# Mutational analysis of a nanobody designed against an IrrE N-terminal-like protein

The target is an IrrE N-terminal-like domain-containing protein from the Terrabacteria group, and the sequence used may represent a single domain of it. The site considered here lies toward the C-terminus of that sequence and is formed by helices and their adjoining loops.

Target sequence: MFDPWRMLRSMPQVTLLWVDLAEKSAVTNGVDTVWLDKHLLQVERRCSLTHELIHIERGYTSCQSASEELSVRAETARRLIPFSALLEQKRWSRSTEEIADCLWVTPRVLLDRIELLEPLEQMQFFVLDTEAAC

Starting nanobody (VHH) sequence: QVQLQESGGGLVQPGGSLRLSCAASGDIRSILYSGWYRQSPGKQRELVATITLVNRPKHVYSVKGRFTISRENAKNAWYLQMNSLKPEDTGVYYCHALGRNLRNSWGQGTQVTVSS

Predicted complex (target, then binder):
């Protein structure tokens, strides 16, 4: 299972600092430092740390395009939510917030993951819907 | 609940064009994917195209370059422009929505017939 704290431990050059970031959840220099807002909830820490570590993994520094940021958001969602985990949530009638809670992600990350579904993956949701009771 | 209503189907000659429309009502804020499926005689319903809230279209390979999905967020509507129609495109076309809760919503279907 993907765990951003394990990923951080595998990157000994990376320093994590807890600060007051007022307007942001997290930032990174794209090289060796992640700043996380000290007021984040545990689930927000998990998602924000993943996002910033992927910036570092890709070498994306502070000057990056919108397409690079979208690609980091996509990879964050793919790592935190495998397709099989998302498909399993289909078996239950739940709100977006409940699904995000079950997957231990923020609703933003869940929506990002759903945005990545390929046509064959989307058809699996159709088949499962026709087989599910309740 | 989301209610979906298709329009724009009909009979057309090979090489012709049709534009399908889908209007959504009800709990429209829950919609993440909007799309079109089709069902040919004797076959299972298949995905044709989808589009997200940020207007990110995806088409299945067999229709790529001939069909274009688009979305008009202000009207809660999406469209399928079908060009260069072939007899194998004949079938019932259903508009579709996938919600934030991962549930599907379907229209009643509109017949598209491509024949000489």
């Amino acid at each position: 299972m993907f765990d951003p704290w394990r990923m951080l431990r595998s990157m000994p050059q990376v320093t994590l600092l807890w600060v007051d970031l007022a307007e942001k959840s997290a930032v990174t220099n794209g090289v060796d430092t992640v700043w996380l807002d000290k007021h984040l909830l545990q689930v927000e820490r998990r998602c924000s740390l993943t996002h910033e570590l992927i910036h570092i993994e890709r070498g994306y520094t502070s000057c990056q395009s919108a397409s690079e940021e979208l690609s980091v958001r996509a990879e964050t969602a793919r790592r935190l939510i495998p397709f099989s985990a998302l498909l399993e949530q289909k078996r239950w009638s739940r709100s977006t917030e409940e699904i995000a809670d079950c997957l231990w992600v923020t609703p933003r990350v869940l929506l990002d993951r759903i945005e990545l579904l390929e046509p064959l993956e989307q058809m699996q949701f159709f088949v499962l819907d026709t087989e599910a009771a309740c | 609940q989301v209610q979906l209503q298709e329009s724009g189907g009909g009979l057309v000659q090979p090489g012709g064009s049709l534009r399908l429309s889908c209007a959504a009502s009800g709990d429209i804020r829950s919609i993440l994917y909007s799309g079109w499926y089709r069902q040919s005689p004797g076959k299972q319903r298949e995905l044709v195209a989808t589009i997200t809230l940020v207007n990110r279209p995806k088409h299945v390979y067999s229709v790529k370059g001939r069909f274009t999905i688009s979305r008009e967020n202000a009207k809660n509507a999406w469209y399928l422009q079908m060009n260069s129609l072939k007899p194998e495109d004949t079938g019932v076309y259903y508009c579709h929505a996938l919600g934030r809760n991962l549930r599907n919503s379907w229209g009643q279907g509109t017949q598209v017939t491509v024949s000489s």

Residues are numbered sequentially along each chain, not by an antibody convention. Every structure and effect on binding described here is computed by a predictive model, not measured. Each design is made from, and compared with, the best one so far, termed the incumbent.

## R56S

Arg56 lies in CDR2 of the starting nanobody, which the model cannot place reliably on the target, so it has no assignable contacts. Mutation to serine is predicted to be neutral. Removing the long, cationic side chain leaves the placement uncertain, and the starting design remains the incumbent.

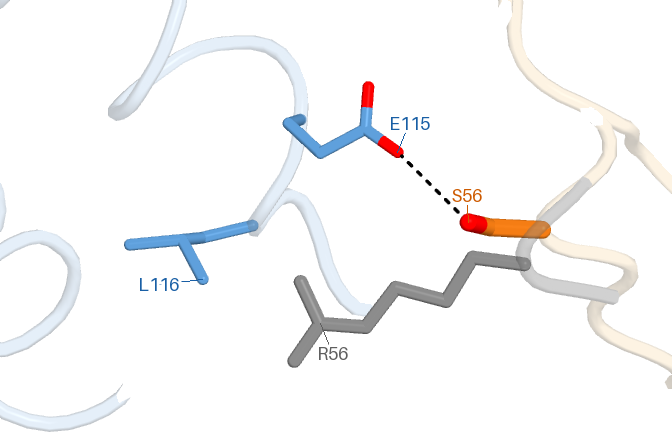
R56S with target Glu115 and Leu116, showing the old side chain in gray, the new one in orange and target residues in blue. Throughout, dashed lines are the polar contacts of just the one model drawn; only those that persist from model to model count as bonds in the text.

## Y33R

In CDR1, arginine replaces Tyr33, whose partners are likewise undefined. The design comes out behind in the prediction. It too lacks a dependable binding mode, so contacts cannot explain the difference.

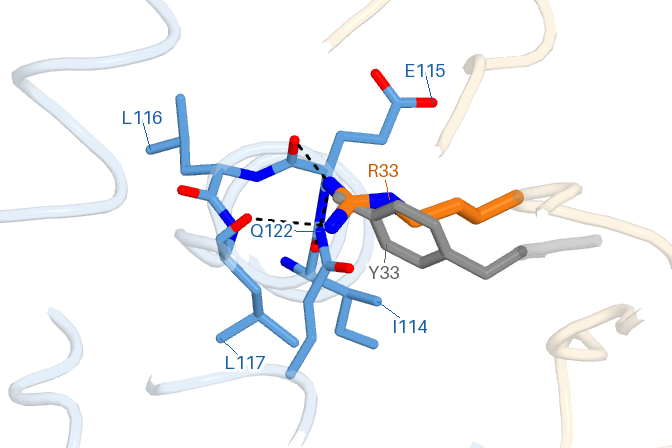
Y33R with target residues Ile114 to Leu117 and Gln122.

## L32F

The adjacent Leu32, also without known contacts, becomes phenylalanine. The result is a poorer predicted binder. The larger aromatic side chain does not settle the nanobody on the target, and the structural cause of the loss is unclear.

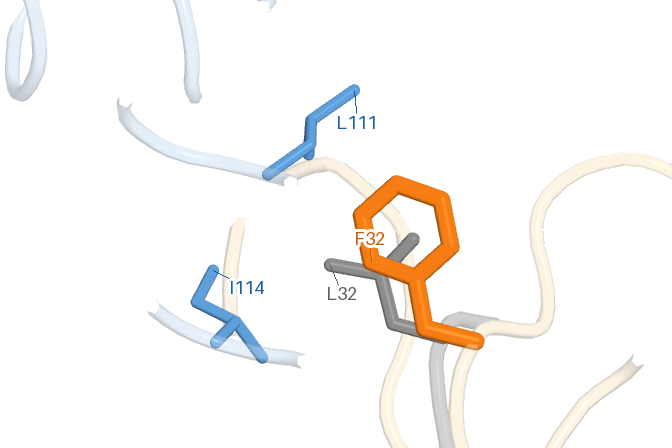
L32F with target Leu111 and Ile114.

## L98F

The same substitution is made in CDR3 at Leu98, which has no defined partners either. This mutation is predicted to boost binding, and the design becomes the incumbent. A credible complex now emerges, with Phe98 resting against target Ile114, Phe125 and Phe126. An aromatic ring probably covers this hydrophobic patch more fully than leucine can, anchoring the nanobody in one orientation.

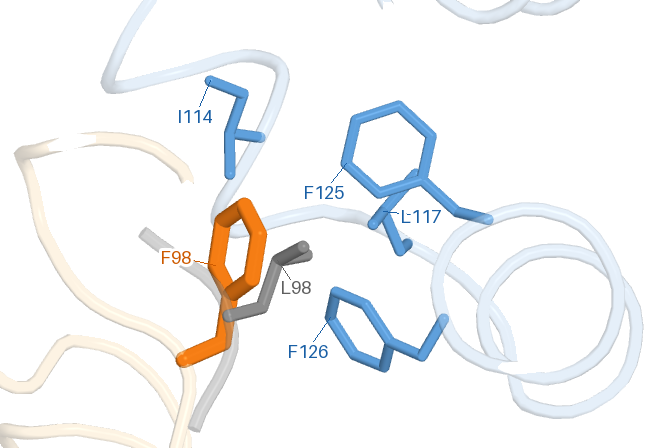
L98F with target Ile114, Leu117, Phe125 and Phe126.

## Y33K

In the new incumbent, Tyr33 hydrogen-bonds to the backbone of target Ile114, Glu115 and Leu117 and lies against Ile114, Glu115, Gln122 and Phe126. Its mutation to lysine is predicted to be strongly deleterious. The complex loses definition, suggesting that a positive charge near Glu115 is no substitute for a rigid ring that both packs and positions a hydroxyl group.

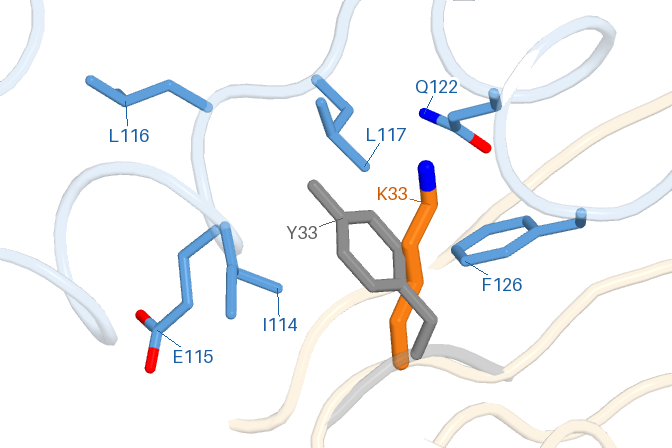
Y33K laid onto the incumbent's pose, with target Ile114 to Leu117, Gln122 and Phe126.

## N104R

Asn104 of CDR3, in contact with target Phe126, is changed to arginine. The design falls far behind in the prediction and has no reliable placement. A long, charged side chain may be hard to accommodate at the edge of the aromatic patch.

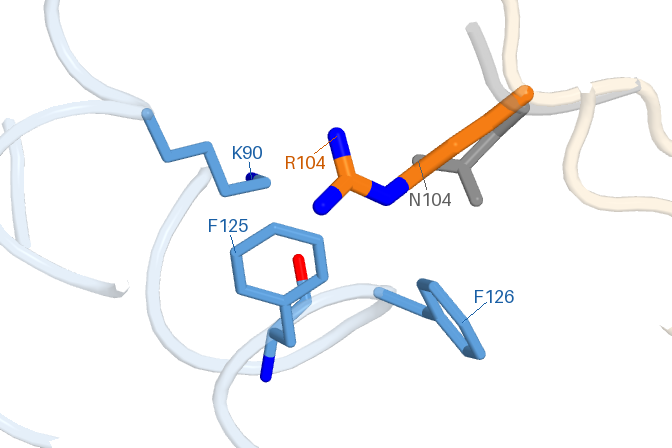
N104R superposed on the incumbent's pose, with target Lys90, Phe125 and Phe126.

## Y33M

Methionine takes the place of nanobody Tyr33, with its ring packing and hydrogen bonds to the target backbone. The mutation is predicted to diminish binding, and the orientation becomes uncertain. Methionine offers hydrophobic surface but, like arginine and lysine, lacks the combination of ring and hydroxyl that this position appears to need.

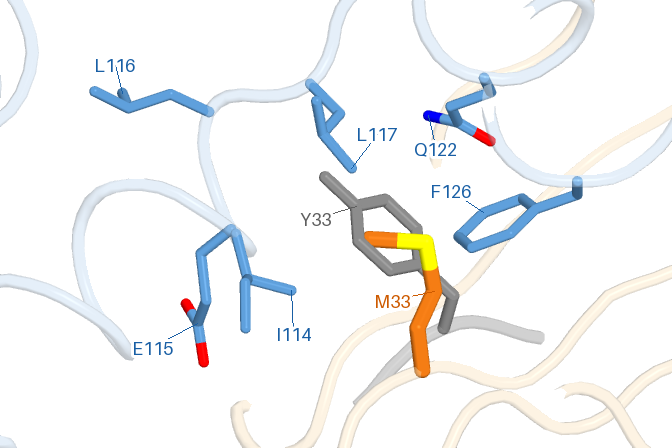
Y33M with target Ile114 to Leu117, Gln122 and Phe126.

## T52N

Thr52 in CDR2, which only grazes target Glu115, is mutated to asparagine. This yields a much poorer predicted binder with no settled position on the target. So slight a contact does not account for the loss, although the larger amide might disturb the conformation of the loop.

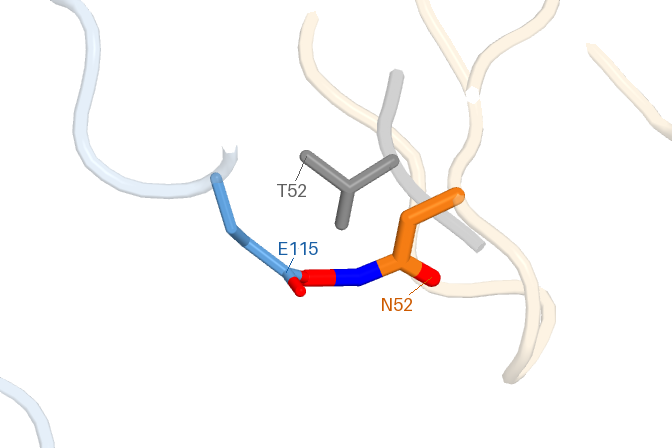
T52N with target Glu115.

## L102D

Aspartate replaces Leu102, a CDR3 residue that leans on target Ile99. Predicted binding drops sharply, and the model no longer resolves a clear interface. The likely cost is twofold: a hydrophobic contact is lost, and a carboxylate must shed water to approach a nonpolar surface.

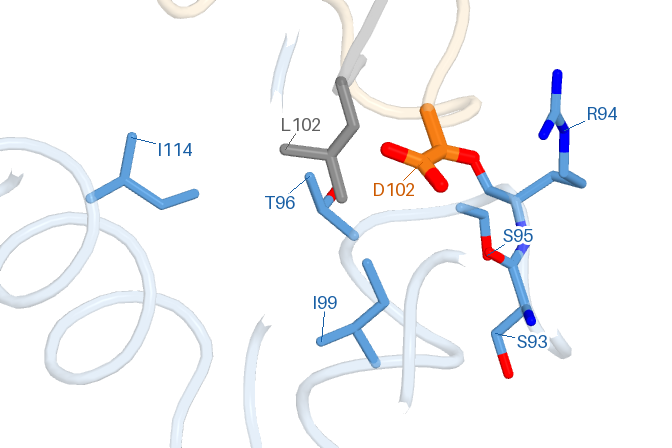
L102D with target Ser93 to Thr96, Ile99 and Ile114.

## L32N

Leu32 of CDR1 makes marginal contact with target Leu111, Ile114 and Glu115. With asparagine in its place, the design comes out far behind in the prediction and cannot be positioned with confidence. The contacts explain little, but since phenylalanine is also disfavored, both the size and the aliphatic character of leucine may matter.

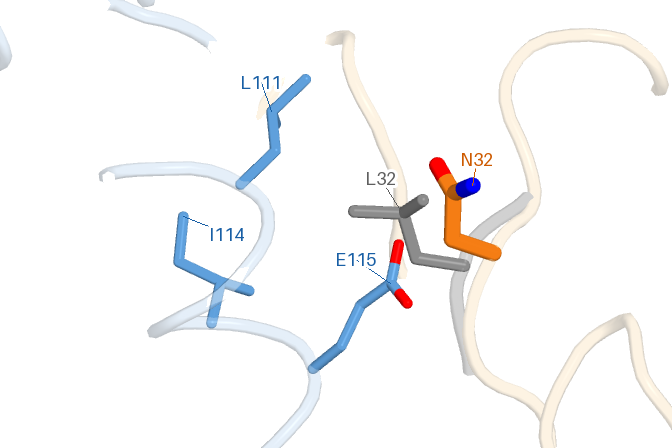
L32N laid onto the incumbent's pose, with target Leu111, Ile114 and Glu115.

## F98Q

Nanobody Phe98, seated on target Ile114, Phe125 and Phe126, becomes glutamine. The mutation is predicted to be highly deleterious, and the defined binding mode disappears. Neither a polar amide nor the original leucine matches phenylalanine, which suggests that this patch prefers an aromatic partner. The L98F design remains the incumbent.

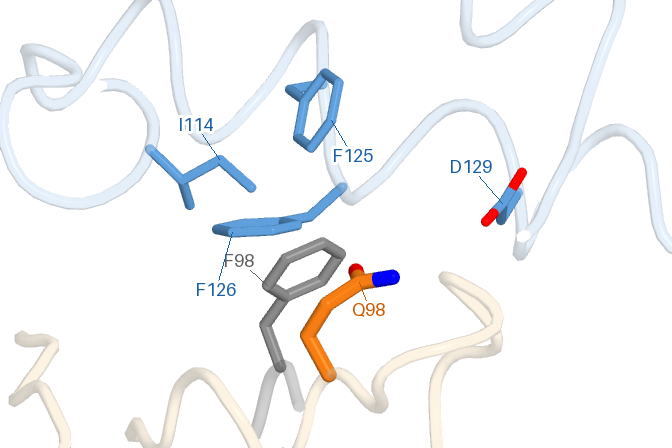
F98Q with target Ile114, Phe125, Phe126 and Asp129.

## K58A

Lys58 in CDR2, which brushes target Leu117 and Glu118, is shortened to alanine. The design is a far better predicted binder and becomes the incumbent, carrying both L98F and K58A.

The nanobody shifts on the target, and Ala58 fits against target Pro119 and Met123. Framework Tyr37 leaves Met123, instead hydrogen-bonding to the backbone of target Phe126 and contacting Asp129. In CDR1, Leu32 now packs against target Glu115, while Tyr33 loses both its packing and its hydrogen bond to that residue. Removing a long, charged side chain plausibly lets CDR2 approach a nonpolar helical surface, with consequences across the interface.

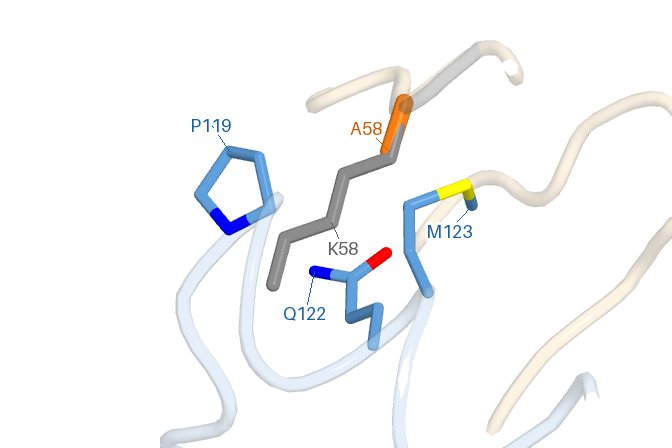
K58A with target Pro119, Gln122 and Met123, the earlier nanobody laid onto the new pose.

## T50E

Thr50 of CDR2 hydrogen-bonds to target Gln122 and sits against Met123 and Phe126. Glutamate here is predicted to diminish binding greatly. No trustworthy complex remains, probably because a longer, charged side chain fits poorly against these two hydrophobic residues.

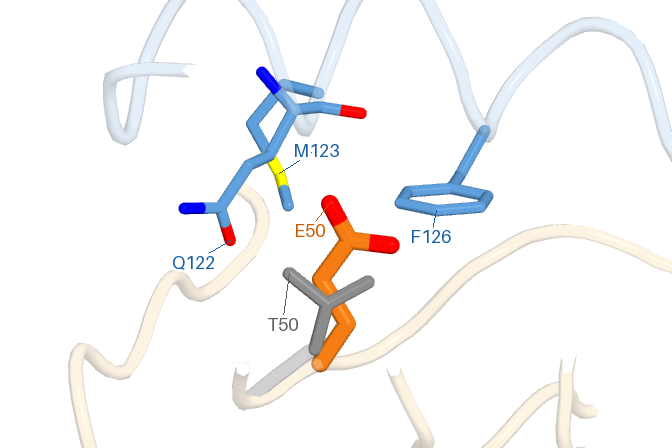
T50E superposed on the incumbent's pose, with target Gln122, Met123 and Phe126.

## T52S and R56T

Two CDR2 residues, each only just reaching target Gln122, change together: Thr52 to serine and Arg56 to threonine. The pair is predicted to be beneficial, and both mutations are carried forward.

Ser52 keeps the same glancing contact, whereas Thr56 packs against target Pro119 and forms a hydrogen bond to Gln122 through its own backbone. Elsewhere, nanobody Tyr33 regains its bond to the backbone of target Glu115, and Ala58 adds a contact with target Gln122. The more compact side chains may let the loop sit closer to the helix. Neither mutation is tested alone, however, so neither can be given the credit, and shortening residue 56 to serine made no evident difference in the starting design.

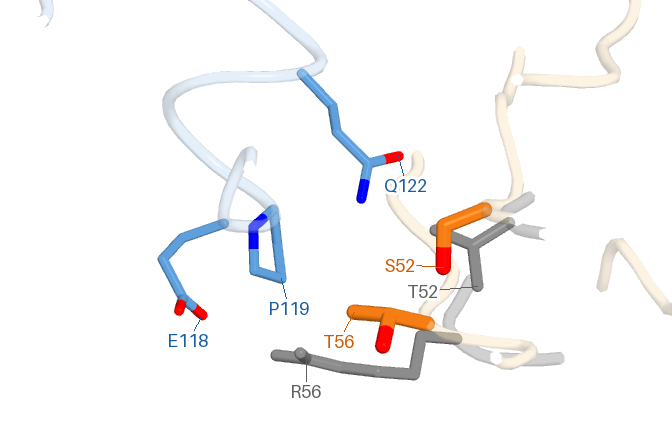
T52S and R56T with target Glu118, Pro119 and Gln122.

## N101F

Phenylalanine replaces Asn101, a CDR3 residue in light contact with target Thr96. The design comes out behind the incumbent in the prediction. Phe101 engages Thr96 no more than asparagine does, so the mutation may simply expose a hydrophobic ring without adding useful packing.

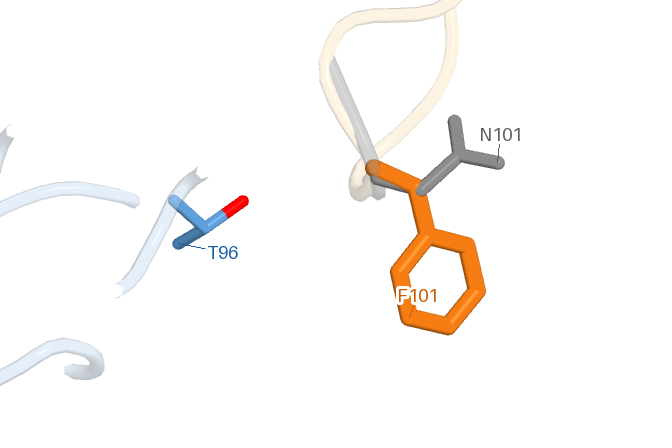
N101F with target Thr96.

## The combined design: T52S, R56T, K58A and L98F

The best design overall carries these four mutations. It is a far better predicted binder than the starting nanobody, and its interface is modelled with confidence.

Final sequence: QVQLQESGGGLVQPGGSLRLSCAASGDIRSILYSGWYRQSPGKQRELVATISLVNTPAHVYSVKGRFTISRENAKNAWYLQMNSLKPEDTGVYYCHAFGRNLRNSWGQGTQVTVSS

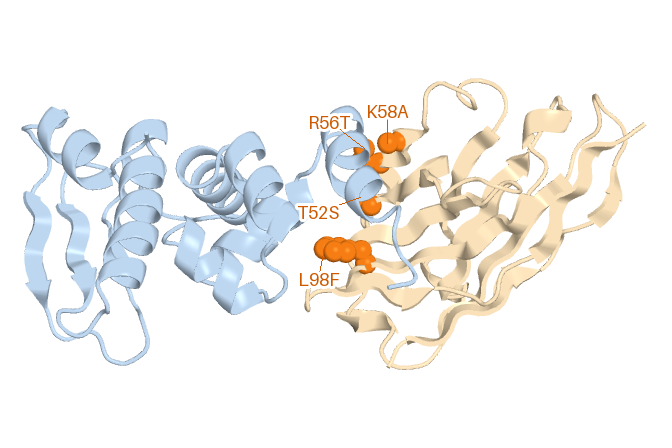
The final complex, with the target in pale blue, the nanobody in pale orange and the side chains changed by T52S, R56T, K58A and L98F as orange spheres.

The predictions favor a binder that surrounds target Phe126, as nanobody Tyr33, Leu47, Thr50, His96 and Phe98 do here. Two aromatic residues stand out: phenylalanine at position 98 to cover target Phe125 and Phe126, and tyrosine at 33 to combine packing with hydrogen bonds to the target backbone. Along target Pro119, Gln122 and Met123, the preference is for small CDR2 side chains, represented by Thr50, Ser52, Thr56 and Ala58. Leucine is favored at binder positions 32 and 102.

Polar contacts complete the modelled interface. Nanobody Asn104 hydrogen-bonds to target Asp129, while two positions never mutated contribute a salt bridge (Arg100 with target Glu115) and a further hydrogen bond (Tyr37 with the backbone of target Phe126).

On the binder, the predictions argue against replacing Tyr33 or Phe98, and against the charged side chains examined at positions 50, 58, 102 and 104. They also disfavor asparagine at 32 or 52, and phenylalanine at 32 or 101. Added aromatic bulk appears to help only where the target offers a hydrophobic surface to receive it.